The target is a beta-lactamase hydrolase-like protein from Hyphomicrobiales.

Target sequence: MKQVTDKLWISGQPTDADLAVAAQAGIRRIINNRPENEEPTQPGMAEAAALAGQLGMDFVNVPVTPGRYTLEAVRAFQKAFAEAQGPVLAHCKGGTRSLTLWAIGEVLDGRMKLTDIDALGERLGTNLAGAKDWLRTNS

Starting nanobody, numbered sequentially along the chain: EVQLVESGGGLVQPGGSLRLSCAASGGTFSSSLMGWFRQAPGKEREFVAAIIPSLGFTAYADSVKGRFTISADNSKNTAYLQMNSLKPEDTAVYYCAKLKGLLEFDWGQGTLVTVSS

Predicted complex (target, then binder):
């Protein structure tokens, strides 16, 4: 898990044990950014939601196909994050899609500059070229 | 201070069974994430199983699913690992762990499990 803000964490695909660690650390909402059946070994959305619920966490799906970001997905991510009752863990396969959705929203709303994206990516060890490409095309 | 004491390791033949125990003291037990990790010679420590006793939550590494069962006795503050259908590749030092922070664990001293003919 990598910390993005005081209330936002990102990761790759969590295991069952990773979800338990997140719950014990105070995470209250999981945002899944993977489409159903992206990989054979991937947990199903319903299964993951049930496990998160067992651990006392909300579960929200905002699925994004790699490289196919939309304004709709960005705004759904922001809504899921803003409505959370505490700290959030957002994930996809590797964490890149989750961080990209958040970063696009922050730039669109003026809380972060386009020129800050490279520094964010370097700090978190994540390639955010997709966020910059999307923002340049859709601004 | 949290103390974790493992026991139950030993030598067993392939296909055999062992039960490991981890007695915990110095902190909360039933609401805590308790786990087992193992380390074979020359390899990194790997996750085996975890439990949150009060929730009935359990999780297992894929390599042990269906063969190992984690359980707990809250009256004794003890976690157990029942290891069935043991294989030579299960040979390792087994460590009990208790989560105390984000990715921070208290560790036991370890108990050796050897699976060989």
């Amino acid at each position: 898990m990598k910390q993005v803000t005081d209330k936002l964490w990102i990761s790759g695909q969590p295991t069952d044990a990773d979800l338990a660690v997140a719950a014990q650390a105070g995470i209250r909402r999981i945002i899944n950014n993977r489409p159903e059946n992206e990989e054979p070994t991937q947990p199903g959305m319903a299964e993951a939601a049930a496990l998160a619920g067992q651990l006392g966490m909300d579960f929200v799906n905002v699925p994004v196909t790699p490289g196919r970001y939309t304004l709709e997905a960005v705004r759904a991510f922001q809504k899921a994050f803003a409505e959370a009752q505490g700290p959030v863990l957002a994930h996809c396969k590797g964490g890149t899609r989750s961080l990209t959705l958040w970063a696009i929203g922050e730039v669109l709303d003026g809380r972060m500059k386009l020129t800050d994206i490279d520094a964010l990516g370097e700090r978190l060890g994540t390639n955010l070229a997709g966020a910059k490409d999307w923002l340049r095309t859709n601004s | 201070e949290v103390q974790l004491v493992e026991s139950g390791g030993g030598l067993v033949q392939p296909g055999g069974s062992l039960r490991l125990s981890c007695a915990a003291s110095g902190g909360t037990f039933s609401s805590s994430l308790m786990g087992w990790f193992r380390q074979a010679p020359g390899k990194e420590r790997e996750f085996v199983a975890a439990i949150i006793p009060s929730l009935g939550f359990t999780a297992y590494a894929d390599s042990v699913k269906g063969r190992f069962t984690i359980s707990a006795d809250n009256s004794k503050n003890t976690a157990y690992l029942q290891m069935n259908s043991l294989k030579p590749e299960d040979t390792a030092v087994y460590y009990c762990a208790k989560l105390k922070g984000l990715l921070e664990f208290d560790w036991g001293q370890g108990t050796l499990v050897t699976v060989s003919s």

All structures and changes in binding described here come from computation, not from experiment.

## Variant 1: F57H

The mutation F57H replaces a phenylalanine in the binder's CDR2 that lies against the target's D16, A20, L51 and L55. What F57H is predicted to do to binding is weaken it greatly. The variant has no reliable placement on the target, and F57 stays. Histidine keeps a ring but is smaller and more polar, so it probably covers this largely nonpolar patch between two helices less well.

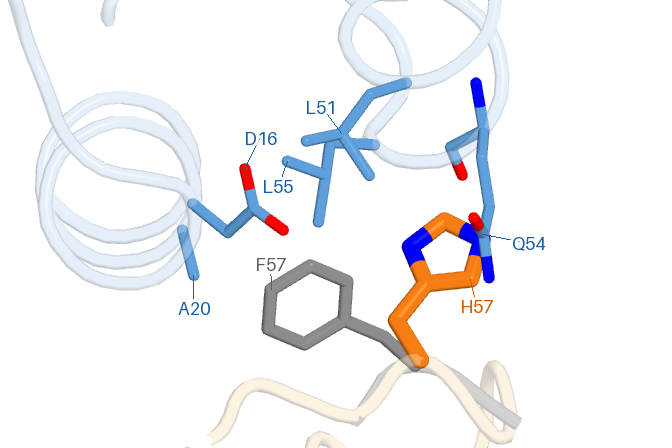
F57H laid onto the earlier pose near target D16, A20, L51 and L55, with the old side chain gray, the new one orange and the target's residues blue. The close-ups each come from a single predicted structure, whose polar contacts are dashed; the text follows the consensus of the predictions, so the two can differ.

## Variant 2: L55W

The binder's L55, also in CDR2, rests against the target leucine that shares its number. Relative to the best design so far, L55W makes the predicted interaction much weaker. No trustworthy model of the complex emerges, and the mutation is dropped. Tryptophan is hydrophobic like leucine, but its broad, rigid ring may be hard to accommodate here.

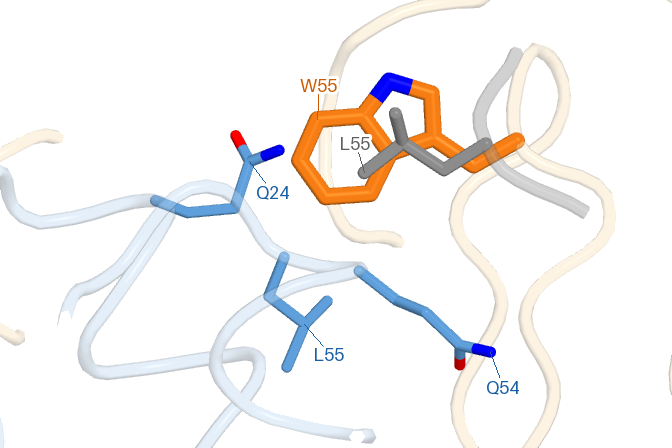
L55W beside target Q24, Q54 and L55.

## Variant 3: L55Y and G56H

This variant changes the binder's L55, which contacts target L55, and the binder's G56, which only grazes target Q54. If the binder takes on L55Y and G56H, its engagement with the target will likely be severely impaired. Its position on the target becomes uncertain, and neither mutation is kept. Two adjacent rings may crowd the loop, although their effects cannot be separated.

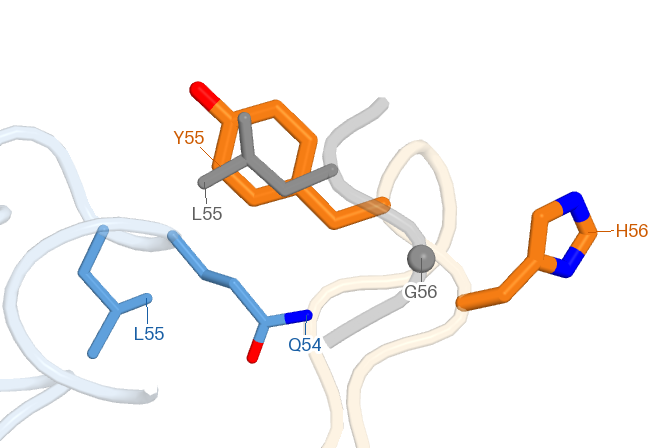
L55Y and G56H beside target Q54 and L55.

## Variant 4: F57M and L99V

The binder's F57 covers target D16, A20, L51 and L55, while L99 in CDR3 meets target V21 and Q24. What F57M and L99V are expected to do to binding is weaken it sharply. The model settles on no dependable pose, and both are discarded. Methionine lacks the flat face of phenylalanine and valine is shorter than leucine, so either could leave a gap.

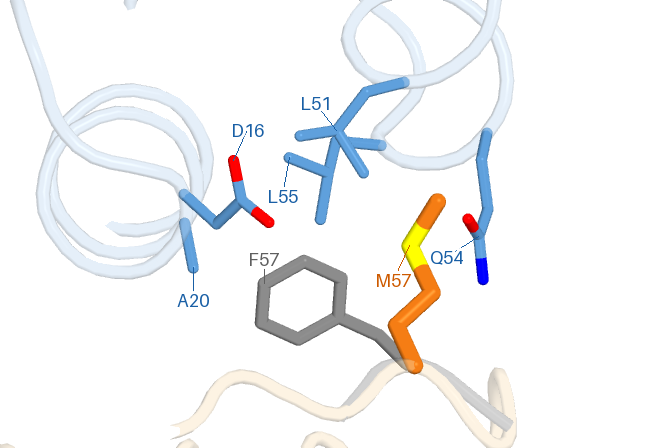
F57M laid onto the earlier pose near target D16, A20, L51 and L55.

## Variant 5: L55R

Here arginine replaces the binder's L55, whose contact is with target L55. Relative to the best design so far, L55R makes the modelled interaction stronger, and it is carried forward.

R55 still lies against the target leucine. Its backbone now forms a hydrogen bond with target Q54, and its side chain forms one with the backbone of Q54, although the binder's L33 loses its backbone hydrogen bond to target Q24. Arginine probably suits this helix end because its flexible stem preserves nonpolar contact while its tip reaches exposed carbonyl oxygens.

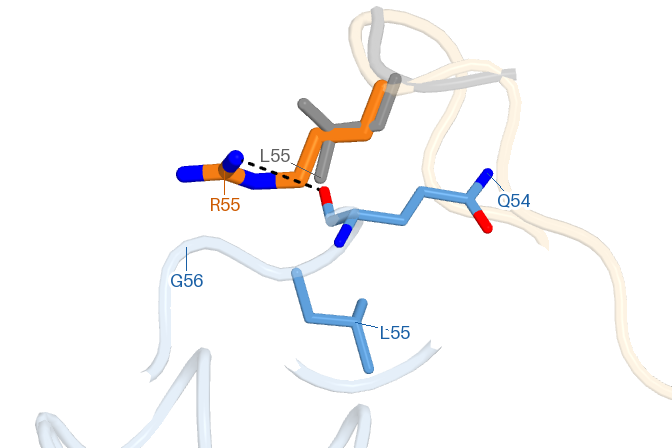
L55R beside target Q54, L55 and G56.

## Variant 6: K100R

K100 in the binder's CDR3 makes no lasting contact with the target. If the binder takes on K100R, its engagement with the target will likely be preserved. Arginine finds no steady partner either, and exchanging one positive side chain for another away from the interface apparently matters little here. K100 stays.

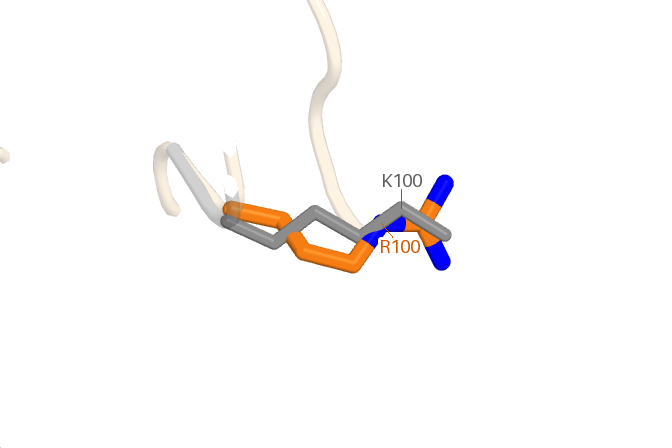
K100R, with no target residue near enough to be drawn.

## Variant 7: L102M and F105W

Both mutations fall in CDR3, where L102 contacts target M1, W9 and A25, and F105 only brushes target V21. What L102M and F105W are predicted to do to binding is strengthen it, and both join L55R in the best design so far.

M102 keeps the leucine's contacts and also reaches target I27, while W105 sits properly against V21. The longer methionine and the larger ring seem to fill nonpolar space that was left open. This variant alone cannot show how the gain is shared.

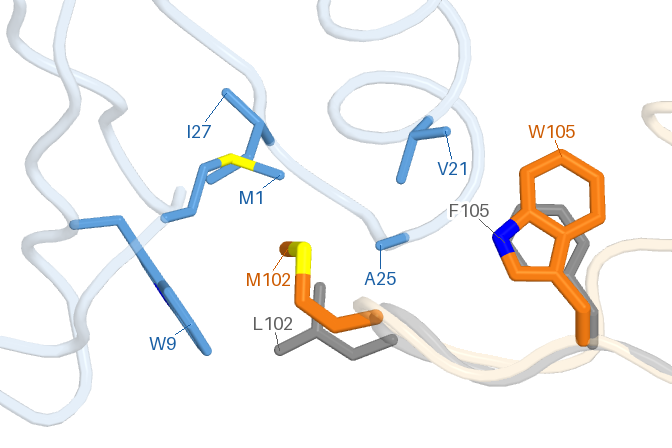
L102M and F105W among target M1, W9, V21, A25 and I27.

## Variant 8: L99I and L103F

In the current design, the binder's L99 contacts target V21, and L103 makes only glancing contact with target M1. Relative to the best design so far, L99I and L103F make the predicted interaction neither stronger nor weaker.

I99 touches V21 and Q24, and F103 lies against M1 and V21. Backbone hydrogen bonds also appear from the binder's L33 to target Q24, and from its R55 and G56 to target Q54. The contacts do not explain why these additions bring no benefit, and the pair is not adopted.

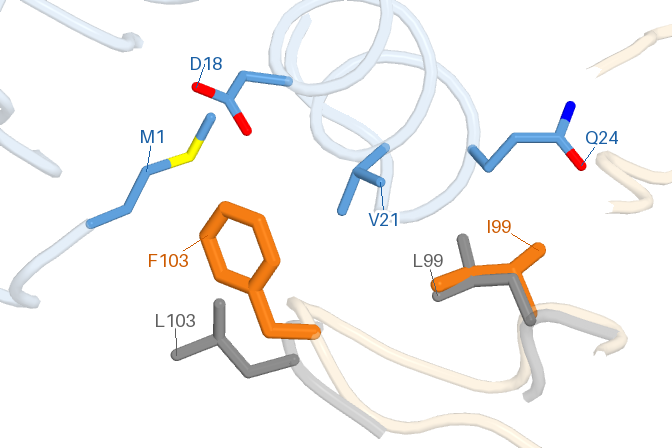
L99I and L103F near target M1, V21 and Q24.

## Variant 9: K100R and L103F

The binder's K100 has no steady target partner, and L103 just reaches target M1. If the binder takes on K100R and L103F, its engagement with the target will likely be greatly impaired, so both are set aside.

R100 remains without a partner, and F103 rests on M1. These contacts do not account for the loss. Each mutation has appeared in a neutral variant, a reminder that tolerance in one sequence need not carry over to another.

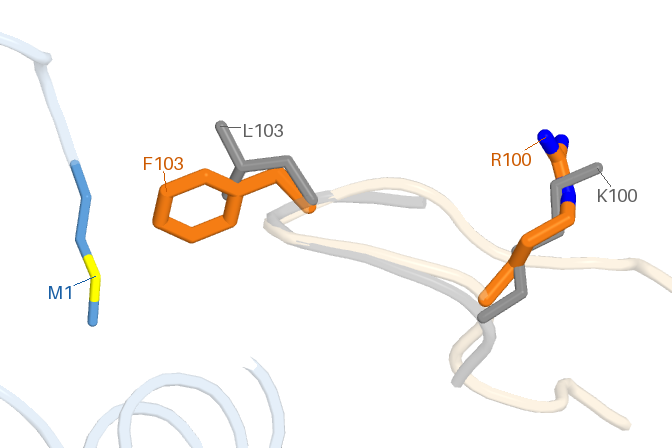
L103F and K100R, with target M1.

## Variant 10: R55Y

In the current model, the side chain of the binder's R55 forms a hydrogen bond with the backbone of target L55. What R55Y is expected to do to binding is weaken it drastically. The variant cannot be placed with any certainty, and R55 stays. As with tryptophan, a rigid ring seems a poor fit where the flexible chains of leucine and arginine are accepted.

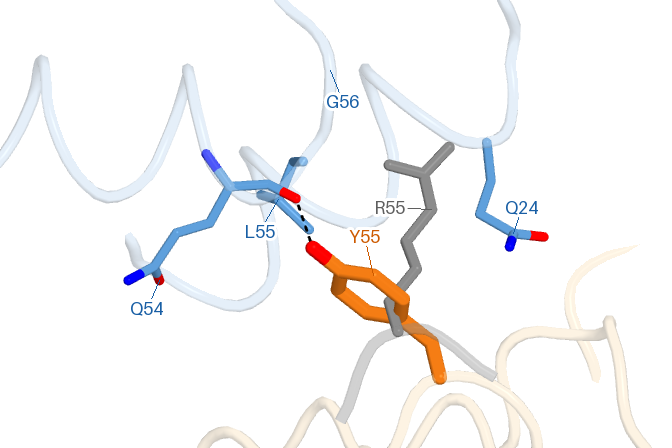
R55Y beside target Q24, Q54, L55 and G56.

## Variant 11: L33N and R55A

L33 in the binder's CDR1 sits against target A20, V21 and Q24, and R55 bonds to the backbone of target L55. Relative to the best design so far, L33N and R55A make the computed interaction far weaker. No credible pose remains, and both are rejected. Asparagine puts a polar amide against a mostly nonpolar helix face, and alanine removes the reach of arginine. Either could be responsible.

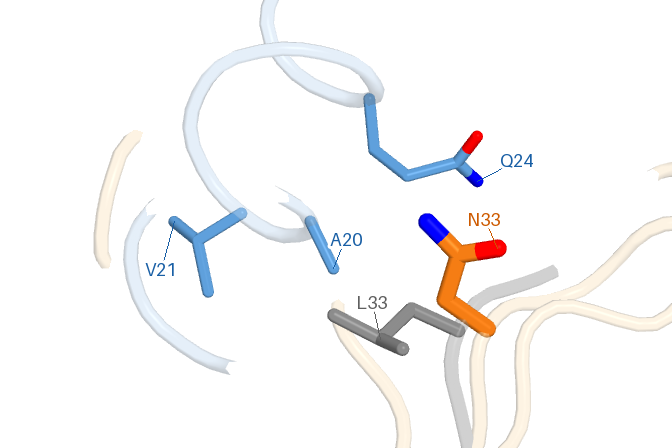
L33N laid onto the earlier pose near target A20, V21 and Q24.

## Variant 12: L33F and F57I

The binder's L33 contacts target A20, V21 and Q24, and F57 spans target D16, A20, L51 and L55. If the binder takes on L33F and F57I, its engagement with the target will likely be badly impaired. The binding arrangement is left unresolved, and the original residues stay. Both replacements are hydrophobic, which suggests that shape matters: phenylalanine may overfill position 33, or isoleucine may underfill position 57.

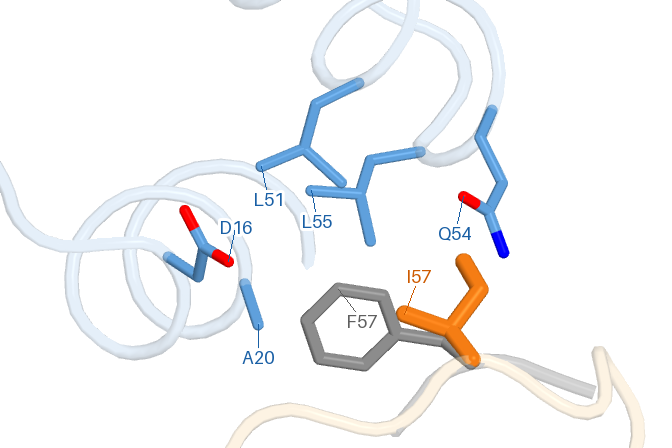
F57I laid onto the earlier pose near target D16, A20, L51 and L55.

## Variant 13: I52L and G56N

In CDR2, the binder's I52 leans on target Q24, and its G56 scarcely meets target Q54. What I52L and G56N are predicted to do to binding is strengthen it, and both enter the best design so far.

L52 keeps the contact with Q24, and the backbone of N56 forms a hydrogen bond with Q54. The binder's L33 and R55 regain their backbone hydrogen bonds to Q24 and Q54, respectively. The loop may be better seated, but similar bonds appear in variant 8 without benefit, so they are at most a partial explanation. Neither mutation can be credited alone.

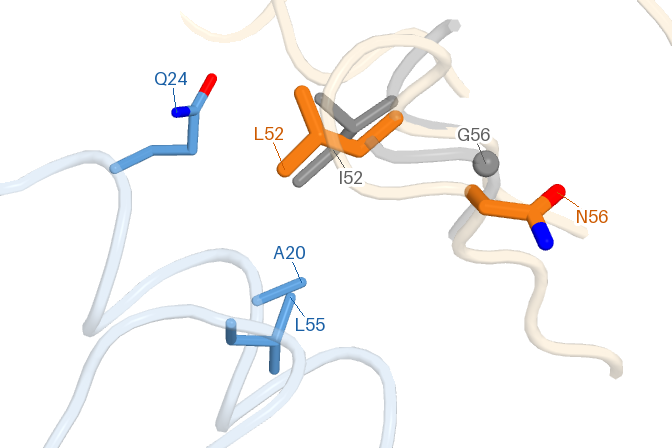
I52L and G56N near target A20, Q24 and L55.

## Variant 14: L99I and L103F

This pair now meets the updated binder, where L99 contacts target V21 and Q24, and L103 skims target M1 and V21. Relative to the best design so far, L99I and L103F leave the modelled interaction about as strong as before. I99 keeps the same partners, and F103 presses more fully on M1 and V21. Extra bulk at position 103 again seems to offer little, and the pair is left out.

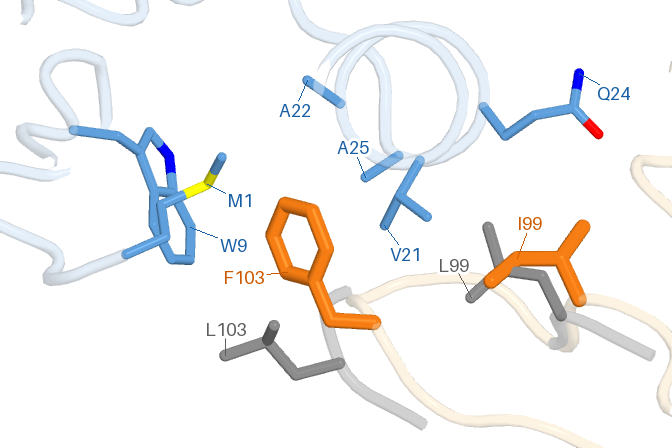
L103F and L99I near target M1, W9, V21, Q24 and A25.

## Variant 15: K100R and W105F

The binder's K100 stays clear of steady target contact, whereas W105 rests on target V21. If the binder takes on K100R and W105F, its engagement with the target will likely be impaired, and neither is retained.

R100 gains no partner, F105 only grazes V21, and the binder's A59 loses contact with target A17. The smaller ring is a plausible cause, though this variant does not isolate it.

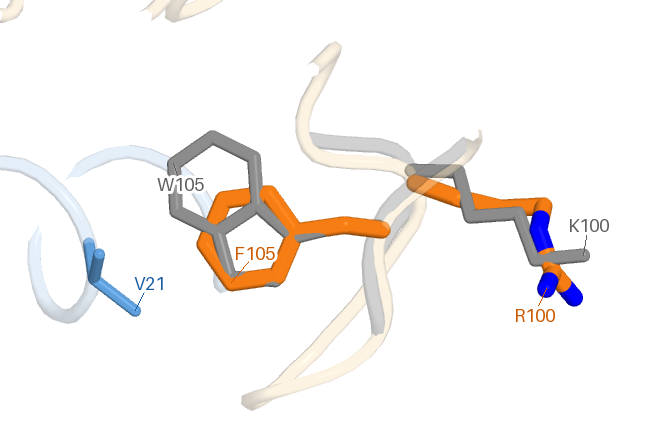
W105F and K100R, with target V21.

## Variant 16: L99I

This variant changes only the binder's L99, which lies against target V21 and Q24. What L99I is expected to do to binding is leave it essentially as is. Isoleucine touches the same residues, suggesting that this site accepts either branching pattern in a side chain of this size. L99 stays.

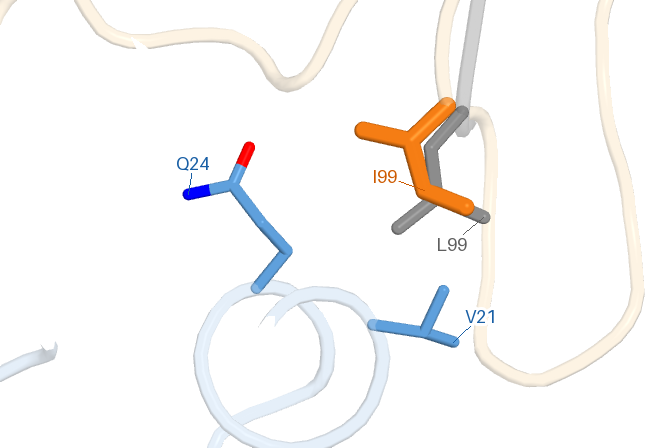
L99I beside target V21 and Q24.

## Variant 17: W105F

The single mutation W105F shrinks the binder ring that covers target V21. Relative to the best design so far, W105F makes the predicted interaction weaker. Phenylalanine again makes only marginal contact with V21, so tryptophan's longer reach probably matters. This supports a role for W105 in the predicted gain of variant 7, and it is kept.

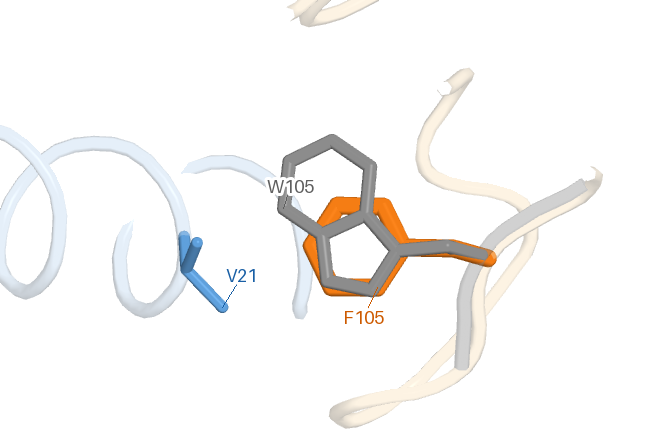
W105F beside target V21.

## Variant 18: L52R

The binder's L52 sits against target Q24. If the binder takes on L52R, its engagement with the target will likely be heavily impaired, and L52 stays.

R52 forms hydrogen bonds with both the side chain and the backbone of Q24, but the binder shifts. Its F47, F57 and L99 gain contacts with target V21, Q24 and A25, respectively. Meanwhile, its L33 loses contact with target A20 and V21, along with its backbone hydrogen bond to Q24. Making room for arginine appears to cost more in close packing than the new bonds return.

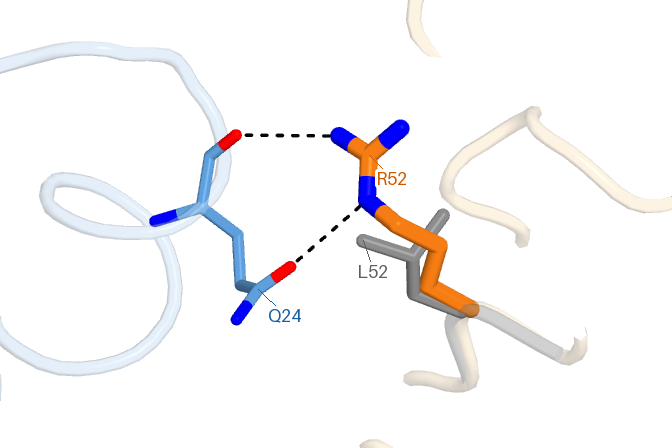
L52R beside target Q24, with the old binder laid onto the new pose.

## The resulting design and what the target favors

The best design overall is variant 13, which carries I52L, L55R, G56N, L102M and F105W. It is predicted to bind far better than the starting nanobody, and its interface is modelled with confidence.

Final sequence: EVQLVESGGGLVQPGGSLRLSCAASGGTFSSSLMGWFRQAPGKEREFVAAILPSRNFTAYADSVKGRFTISADNSKNTAYLQMNSLKPEDTAVYYCAKLKGMLEWDWGQGTLVTVSS

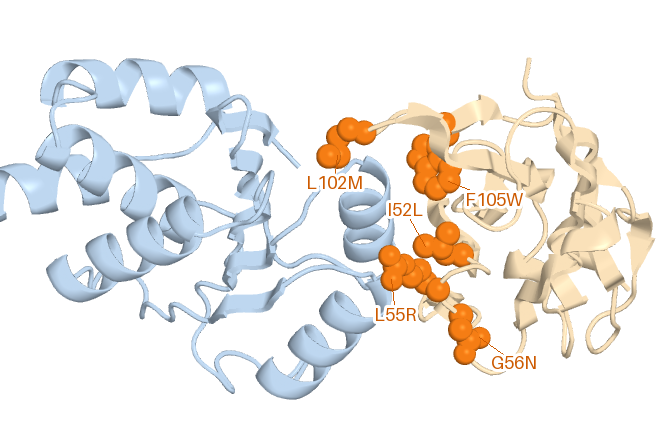
The whole final complex, with the target pale blue, the binder pale orange and side chains that differ from the start shown as orange spheres.

The predictions favor close, mostly nonpolar coverage of the target helix running from D16 to A25. On the binder, L33 covers A20, V21 and Q24, while framework residues F47 and A59 meet A17, with A59 also touching D16. Leucine at 52 and leucine or isoleucine at 99 lie against Q24. Phenylalanine is favored at 57, bridging to target L51 and L55, since every variant that replaces it fares much worse.

Near target Q54 and L55, the predictions favor a long, flexible arginine at binder position 55, together with the pairing of L52 and N56. In CDR3, they favor tryptophan at 105 over target V21, accompanied by methionine at 102 against target M1, W9, A25 and I27.

They disfavor aromatic rings at binder position 55, arginine at 52, a smaller ring at 105 and the combination of K100R with L103F. Replacing L33 also looks risky, although it is only tested alongside other mutations. Added contacts are not enough for a predicted gain, especially when they pull the binder out of its fit against target A20, V21 and Q24.